The target was the HAD domain-containing protein from Candidatus Methylopumilus planktonicus.

Target sequence: MKAKYLFLDFDGVLHSSLCADNDRFSKVNLLSQAFISSPCQIIISSSWRFQFTLDQMKKMLPVNISNLIIDVTGDAITAEYARYFEIKQWLTNKQKPFADWMAIDDSVNEFPPDCPNLIATKSSQGITKDQIIELKQWLD

Starting binder: NAEIQLAIGVAREAAKSGGSLFPGLNDSPEVIERARELYAIVRRDPDSEETRRALRELIELLRQQ

Co-folded model of the target and the binder:
Amino acid sequence: MKAKYLFLDFDGVLHSSLCADNDRFSKVNLLSQAFISSPCQIIISSSWRFQFTLDQMKKMLPVNISNLIIDVTGDAITAEYARYFEIKQWLTNKQKPFADWMAIDDSVNEFPPDCPNLIATKSSQGITKDQIIELKQWLD
Amino acid sequence: NAEIQLAIGVAREAAKSGGSLFPGLNDSPEVIERARELYAIVRRDPDSEETRRALRELIELLRQQ
């Protein structure tokens, strides 16, 4: 089976962007359900990568997700569709330009219009069952 | 270079969230407002002198208590 790469944002995905401190990562258990029978490789695309090390971020997450995390995306790109090009740069640098990949992200404006690789969330909600259905369809 | 990357990440998050940043950062109204302004400046002209000044200012604000 070919590897699948999931680019995972945090704010507006794993919790509401407006959440209280106690609600951080409140959506993580819902996300975990997608990986029970169909694992993938996770790359953290979140701006949290600029404040925390990979190891620090892995320790904030449950083991069934942190075990799938292999890397973070690189330096910020200051152009239009920045998140998309940060992802493409990671893929190119790892010699995987045609890899099977998906992003979960609330920053729709940071991707080209109608990007087929984006599972978009609403910032105020984070991931919901609708996006889990999309994710499971991609994972098979 | 790490400070510049953090400033850009903060700017991007502030433009999205309306006032909440990731843990461990000063998210006072002054910082949030300046971060939003920085993101607008960066999007308009990332290589400008205005952008460089705005980045320096935001970095200084982020290092205050």
């Amino acid at each position: 089976m070919k590897a699948k790469y999931l680019f995972l944002d945090f704010d507006g995905v794993l919790h509401s962007s407006l959440c209280a401190d106690n609600d951080r990562f409140s959506k993580v258990n819902l996300l975990s359900q997608a990986f029970i029978s169909s694992p993938c490789q996770i790359i953290i695309s979140s701006s949290w990568r600029f404040q925390f090390t990979l190891d620090q971020m892995k320790k904030m997450l449950p083991v069934n997700i942190s075990n799938l995390i292999i890397d973070v995306t690189g330096d910020a790109i200051t152009a239009e569709y920045a998140r998309y090009f940060e992802i493409k740069q990671w893929l190119t640098n790892k010699q995987k330009p045609f890899a099977d990949w998906m992003a979960i992200d609330d920053s729709v404006n940071e991707f080209p219009p109608d990007c087929p690789n984006l599972i978009a969330t609403k910032s105020s909600q984070g991931i919901t069952k609708d996006q889990i259905i999309e994710l499971k369809q991609w994972l098979d | 270079n790490a400070e510049i990357q953090l400033a850009i990440g903060v700017a991007r998050e502030a433009a999205k969230s309306g006032g909440s940043l990731f843990p461990g950062l000063n998210d006072s109204p002054e910082v949030i407002e300046r971060a939003r302004e920085l993101y607008a400046i960066v999007r308009r002209d990332p290589d400008s002198e205005e952008t460089r000044r705005a980045l320096r200012e935001l970095i200084e604000l982020l290092r205050q208590q």

All structures and binding effects described here were computed, not measured.

## Round 1: position 6

The first swap put phenylalanine in place of the binder's Leu6, a first-helix residue that rested against the target's Phe50 and Gln51. As I read the prediction, this was a loss for binding, and the starting binder remained the working design. The ring kept Gln51 but lost Phe50, suggesting that flexible leucine fitted better.

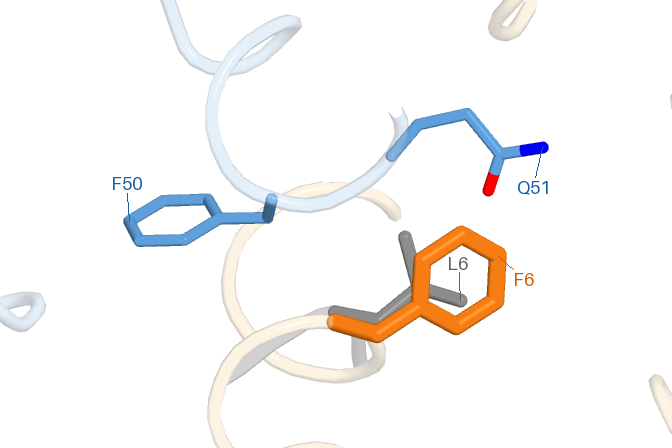
Phenylalanine in place of Leu6 by target Phe50 and Gln51, with the old side chain gray, the new one orange and the target blue. Only one of the repeated predictions is pictured each time, with dashes for its possible hydrogen bonds; the text goes by what most predictions agree on, which may be fewer bonds.

## Round 2: positions 8 and 9

Glutamate went in place of Ile8, which lay against the target's Ala76 and Thr78, and threonine in place of Gly9, which grazed its Ser47 and Phe50. When modeled, the complex was greatly destabilized, and the swaps were dropped. No reliable binding arrangement emerged. Charge on a nonpolar contact or crowding at position 9 could have been responsible.

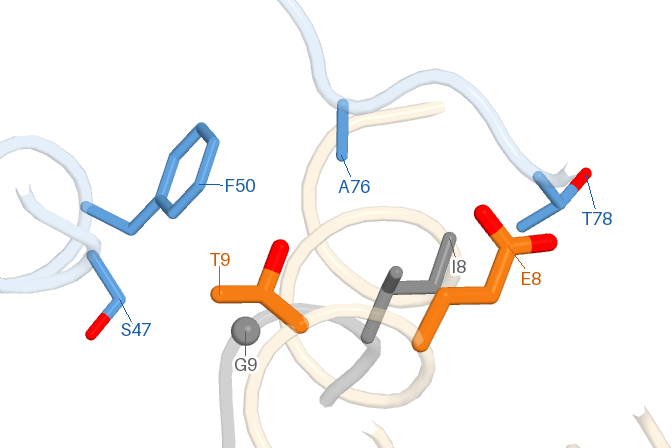
Glutamate 8 and threonine 9 with target Ser47, Phe50, Ala76 and Thr78.

## Round 3: positions 8 and 23

Valine in place of Ile8 came with glutamate in place of Pro23, a loop residue nestled against the target's Arg24, Trp48 and Phe52. This variant was predicted to bind far less avidly than the working design and was discarded. Its placement was uncertain. Valine shortens a packing side chain, while glutamate removes a rigid ring suited to aromatic neighbors; either could have hurt.

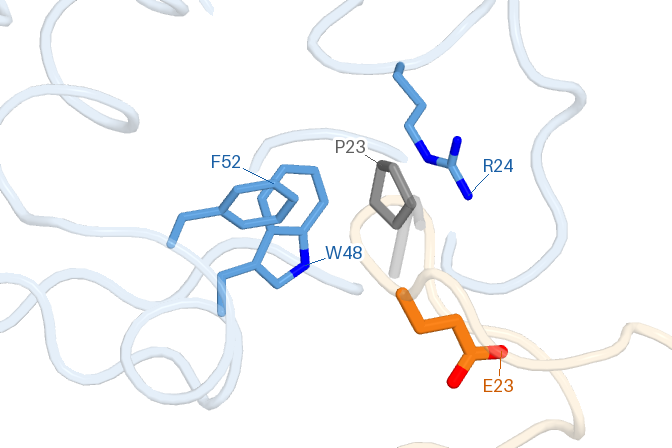
Glutamate in place of Pro23, overlaid on the earlier pose, with target Arg24, Trp48 and Phe52.

## Round 4: positions 8 and 13

Lysine went in place of Ile8, and glycine in place of Glu13, which touched the target's Ser47 near its similarly charged Asp9 and Asp11. Following these swaps, the binder was expected to bind much more weakly, and neither was kept. It had no dependable orientation. Any relief from repulsion may have been outweighed by charge at position 8 or glycine loosening the helix.

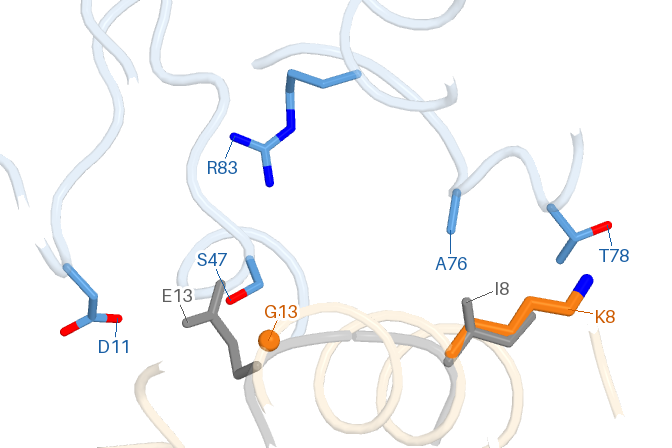
Lysine 8 and glycine 13 with target Asp11, Ser47, Ala76, Thr78 and Arg83.

## Round 5: positions 13 and 46

Proline in place of Glu13 was paired with leucine in place of Pro46, a loop residue lying on the target's Thr78. The resulting complex was computed to be far less stable, so the working design stood. The model could not position this binder convincingly. Proline lacks the backbone hydrogen a helix uses, making it a plausible cause, though it was not tested alone.

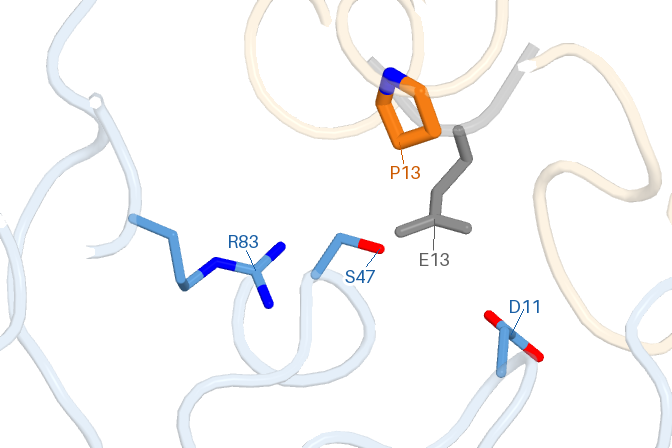
Proline in place of Glu13 with target Asp11, Ser47 and Arg83.

## Round 6: positions 8, 21 and 25

Aspartate went in place of Ile8, phenylalanine in place of Leu21 and isoleucine in place of Leu25. In the binder's loop, Leu21's backbone had hydrogen-bonded to the target's Arg24, and Leu25 had touched its Gln51. The computed call was that binding fell sharply, and nothing carried forward. Without a trustworthy structure, charge at position 8 could not be separated from the loop changes.

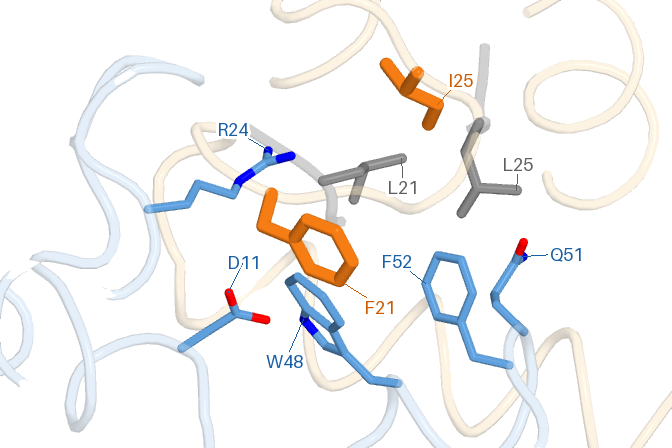
Phenylalanine 21 and isoleucine 25 with target Asp11, Arg24, Trp48, Gln51 and Phe52.

## Round 7: positions 9 and 13

Next came glutamine in place of Gly9 and lysine in place of Glu13, both near the target's Ser47. To my eye, the prediction showed a large loss for binding, and the pair was set aside. No clear docking remained. Lysine might have complemented the target's aspartates, but glutamine may have needed more room than position 9 offered.

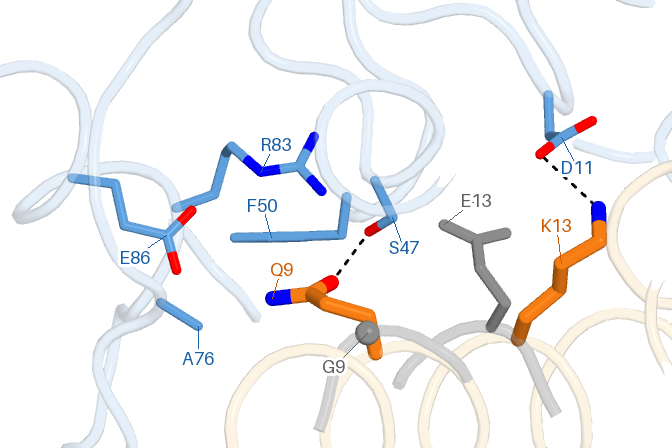
Glutamine 9 and lysine 13 with target Asp11, Ser47, Phe50, Ala76, Arg83 and Glu86.

## Round 8: position 8

This round put leucine in place of Ile8, the binder's contact with the target's Ala76 and Thr78. When it was modeled, the complex was stabilized, and this became the working design. Leucine kept both partners, and the binder's Arg43 gained a salt bridge to the target's Glu110. Leucine favors helices more than isoleucine does and may have seated the binder better.

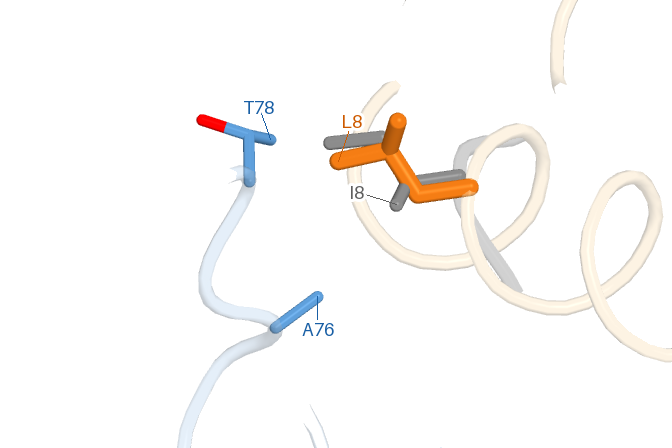
Leucine in place of Ile8 with target Ala76 and Thr78.

## Round 9: position 9

Arginine went in place of Gly9, which only brushed the target's Ser47 and Phe50. The variant was predicted to bind far less avidly than the working design and was dropped. This swap alone left the binding arrangement unresolved, suggesting that glycine's lack of a side chain let the helix approach closely.

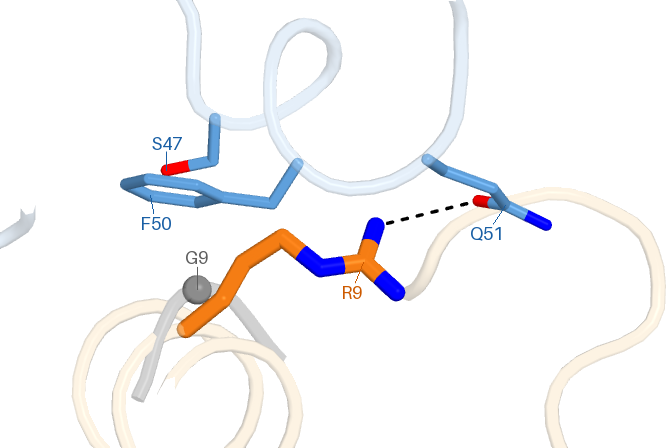
Arginine in place of Gly9 with target Ser47, Phe50 and Gln51.

## Round 10: positions 9 and 13

Alanine in place of Gly9 accompanied aspartate in place of Glu13, which then touched the target's Asp11 and Ser47. With these swaps, the binder was expected to bind much more weakly, and both were abandoned. Its position was again doubtful. Even a methyl group may have crowded position 9, although aspartate, a poor helix former, could also have contributed.

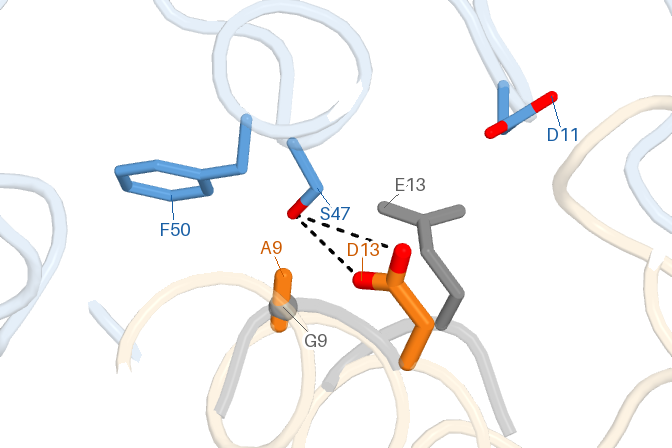
Alanine 9 and aspartate 13 with target Asp11, Ser47 and Phe50.

## Round 11: positions 9, 12 and 16

Glutamate went in place of Gly9, methionine in place of Arg12 and arginine in place of Lys16. Arg12 had formed a salt bridge with the target's Glu86 and a hydrogen bond to its Ile77 backbone; Lys16 had paired with its Asp9 and Asp106. The modeled complex was far less stable, leaving the working design unchanged. No credible arrangement appeared. Methionine cannot form Arg12's salt bridge, but the other swaps were also suspects.

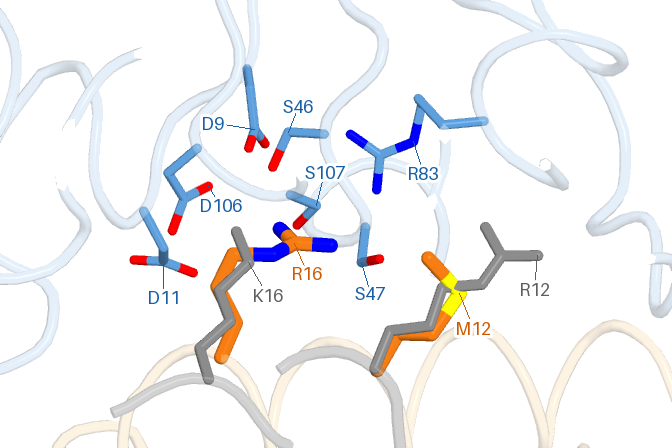
Methionine 12 and arginine 16, overlaid on the earlier pose, with target Asp9, Asp11, Ser47, Arg83, Asp106 and Ser107.

## Round 12: positions 13 and 25

Arginine went in place of Glu13, beside the target's Asp9 and Asp11, and serine in place of Leu25, by then scarcely touching its Gln51. The predicted verdict was a steep drop in binding, and neither stayed. Arg13 formed a salt bridge with the target's Asp11 and lay against Trp48, but approached its positive Arg24. Ser25 made no lasting contact, and the binder's Leu6, Lys16 and Leu21 lost interactions. These costs apparently outweighed the new bridge.

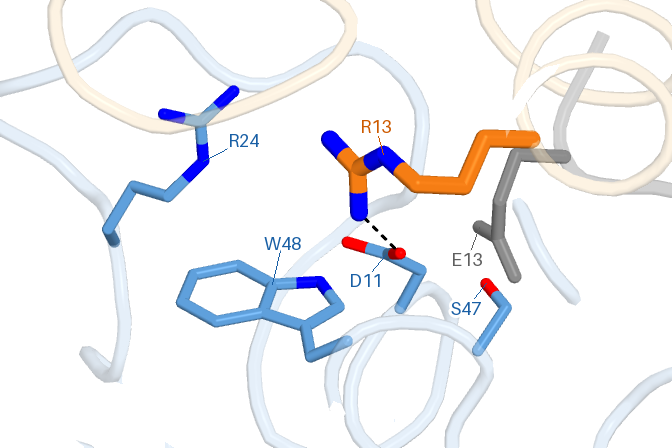
Arginine in place of Glu13 with target Asp11, Arg24, Ser47 and Trp48.

## Round 13: positions 20 and 39

Lysine went in place of Ser20, a loop residue skimming the target's Ser17 and Cys19. Phenylalanine went in place of Tyr39, which hydrogen-bonded from the second helix to the target's Asn109 and Glu110. I read the prediction as a gain for binding, and both entered the working design. Lys20 formed a salt bridge with the target's Asp21, despite its nearby Arg24, while Phe39 hardly reached Glu110. The bridge seemed the likelier benefit, though neither swap was isolated.

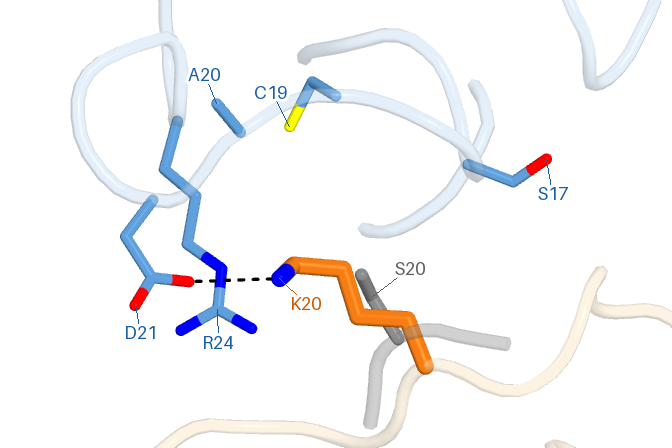
Lysine in place of Ser20 with target Ser17, Cys19, Ala20, Asp21 and Arg24.

## Round 14: positions 4, 5 and 22

This round combined arginine in place of Ile4, asparagine in place of Gln5 and leucine in place of Phe22. Ile4 had no consistent partner. Gln5 touched the target's Phe50 and Asp75 and hydrogen-bonded to its Ala76 backbone, while Phe22 covered its Ser47, Trp48 and Gln51. In the model the complex was stabilized, and all three were adopted.

Arg4 hydrogen-bonded to the target's Thr78 and Ala76 backbone. Asn5 kept glutamine's contacts and added a hydrogen bond to Asp75, while Leu22 held Ser47 and Trp48. Better anchoring of the helix's start may have offset lost packing on Gln51, but the credit could not be divided.

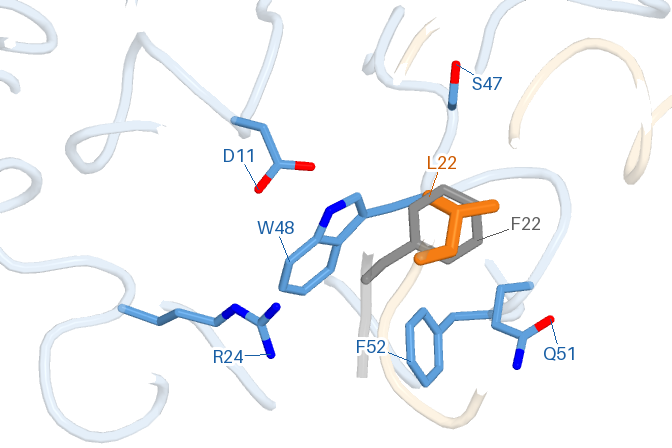
Leucine in place of Phe22 with target Asp11, Arg24, Ser47, Trp48, Gln51 and Phe52.

## Round 15: positions 8 and 22

Phenylalanine went in place of Leu8, on the target's Ala76 and Thr78, and lysine in place of Leu22, on its Ser47 and Trp48. The variant was expected to bind far less avidly than the working design and was not retained. Both positions kept their partners, and Lys22 added a hydrogen bond to Ser47. However, the binder's Arg4 and Arg12 lost hydrogen bonds to the target's Thr78 and Ile77. The ring may have shifted the helix, or lysine's charge may have been costly to bury.

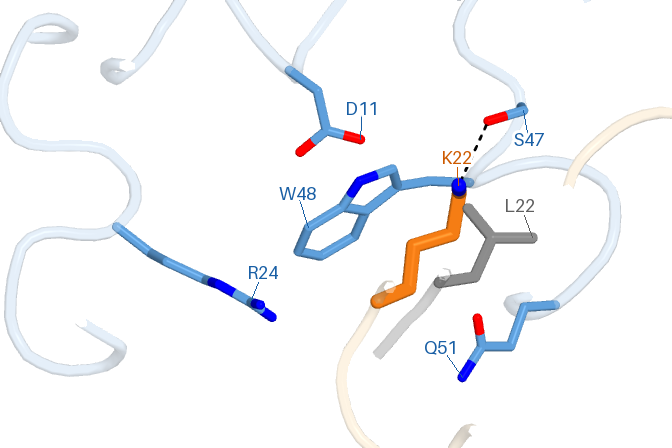
Lysine in place of Leu22 with target Asp11, Arg24, Ser47, Trp48 and Gln51.

## Round 16: positions 33 and 39

In the second helix, alanine went in place of Glu33, which had no regular target contact, and tyrosine in place of Phe39, by then resting on the target's Glu110. Afterward, the binder was predicted to bind more strongly, and both joined the working design. Tyrosine's hydroxyl restored the hydrogen bond to Glu110, a plausible explanation. Ala33 made no steady contact, though an indirect contribution remained possible.

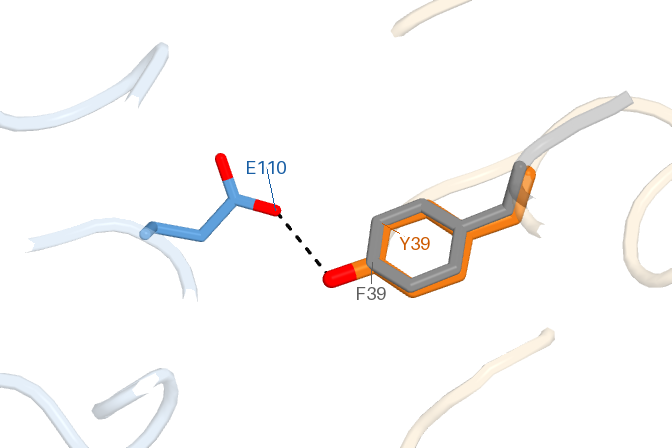
Tyrosine in place of Phe39 with target Glu110.

## Round 17: positions 5 and 17

Glutamine went in place of Asn5, which hydrogen-bonded to the target's Asp75 and Ala76. Threonine went in place of the binder's Ser17, whose backbone bonded to the target's own Ser17 and which touched its Leu18. The predicted complex was much less stable, and both were dropped. Gln5 lost the Asp75 bond, Thr17 lost the backbone bond and Leu18, and the binder's Arg4, Leu6 and Lys16 also lost contacts. Both larger side chains may have disturbed closely spaced polar interactions.

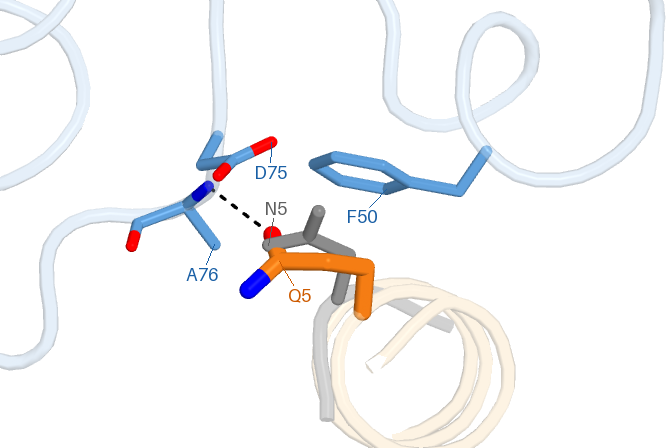
Glutamine in place of Asn5 with target Phe50, Asp75 and Ala76.

## What the target wants

The best design came from round 16, with a confidently modeled interface and far better predicted binding than the start.

Final binder: NAERNLALGVAREAAKSGGKLLPGLNDSPEVIARARELYAIVRRDPDSEETRRALRELIELLRQQ

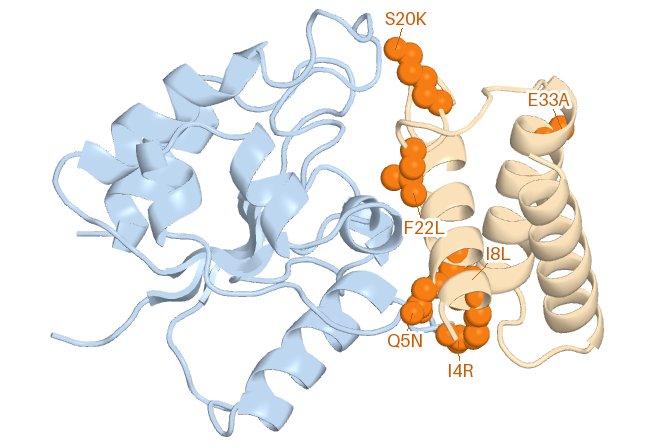
The final complex, with the target pale blue, the binder pale orange and side chains differing from the start as orange spheres.

Along the binder's first helix, the predictions favored leucines at 6 and 8, against the target's Phe50 and its Ala76 and Thr78, and glycine at 9. Hydrogen-bonding Arg4 and Asn5 suited the target's Asp75 and Ala76. The favored designs also placed positive side chains opposite target acids: Arg12 at Glu86, Lys16 at Asp9 and Asp106, and Lys20 at Asp21. They kept a small Ser17, nonpolar Leu22 and Pro23 against the target's Trp48, Tyr39's hydroxyl at its Glu110, and Pro46 on its Thr78.

The predictions argued against an aromatic ring at 6, side chains at 9, and charge or extra bulk at 8, although much of that evidence came from combined swaps. Replacing Glu13 looked tempting given its acidic neighbors, yet every combination that did so was predicted to bind far worse.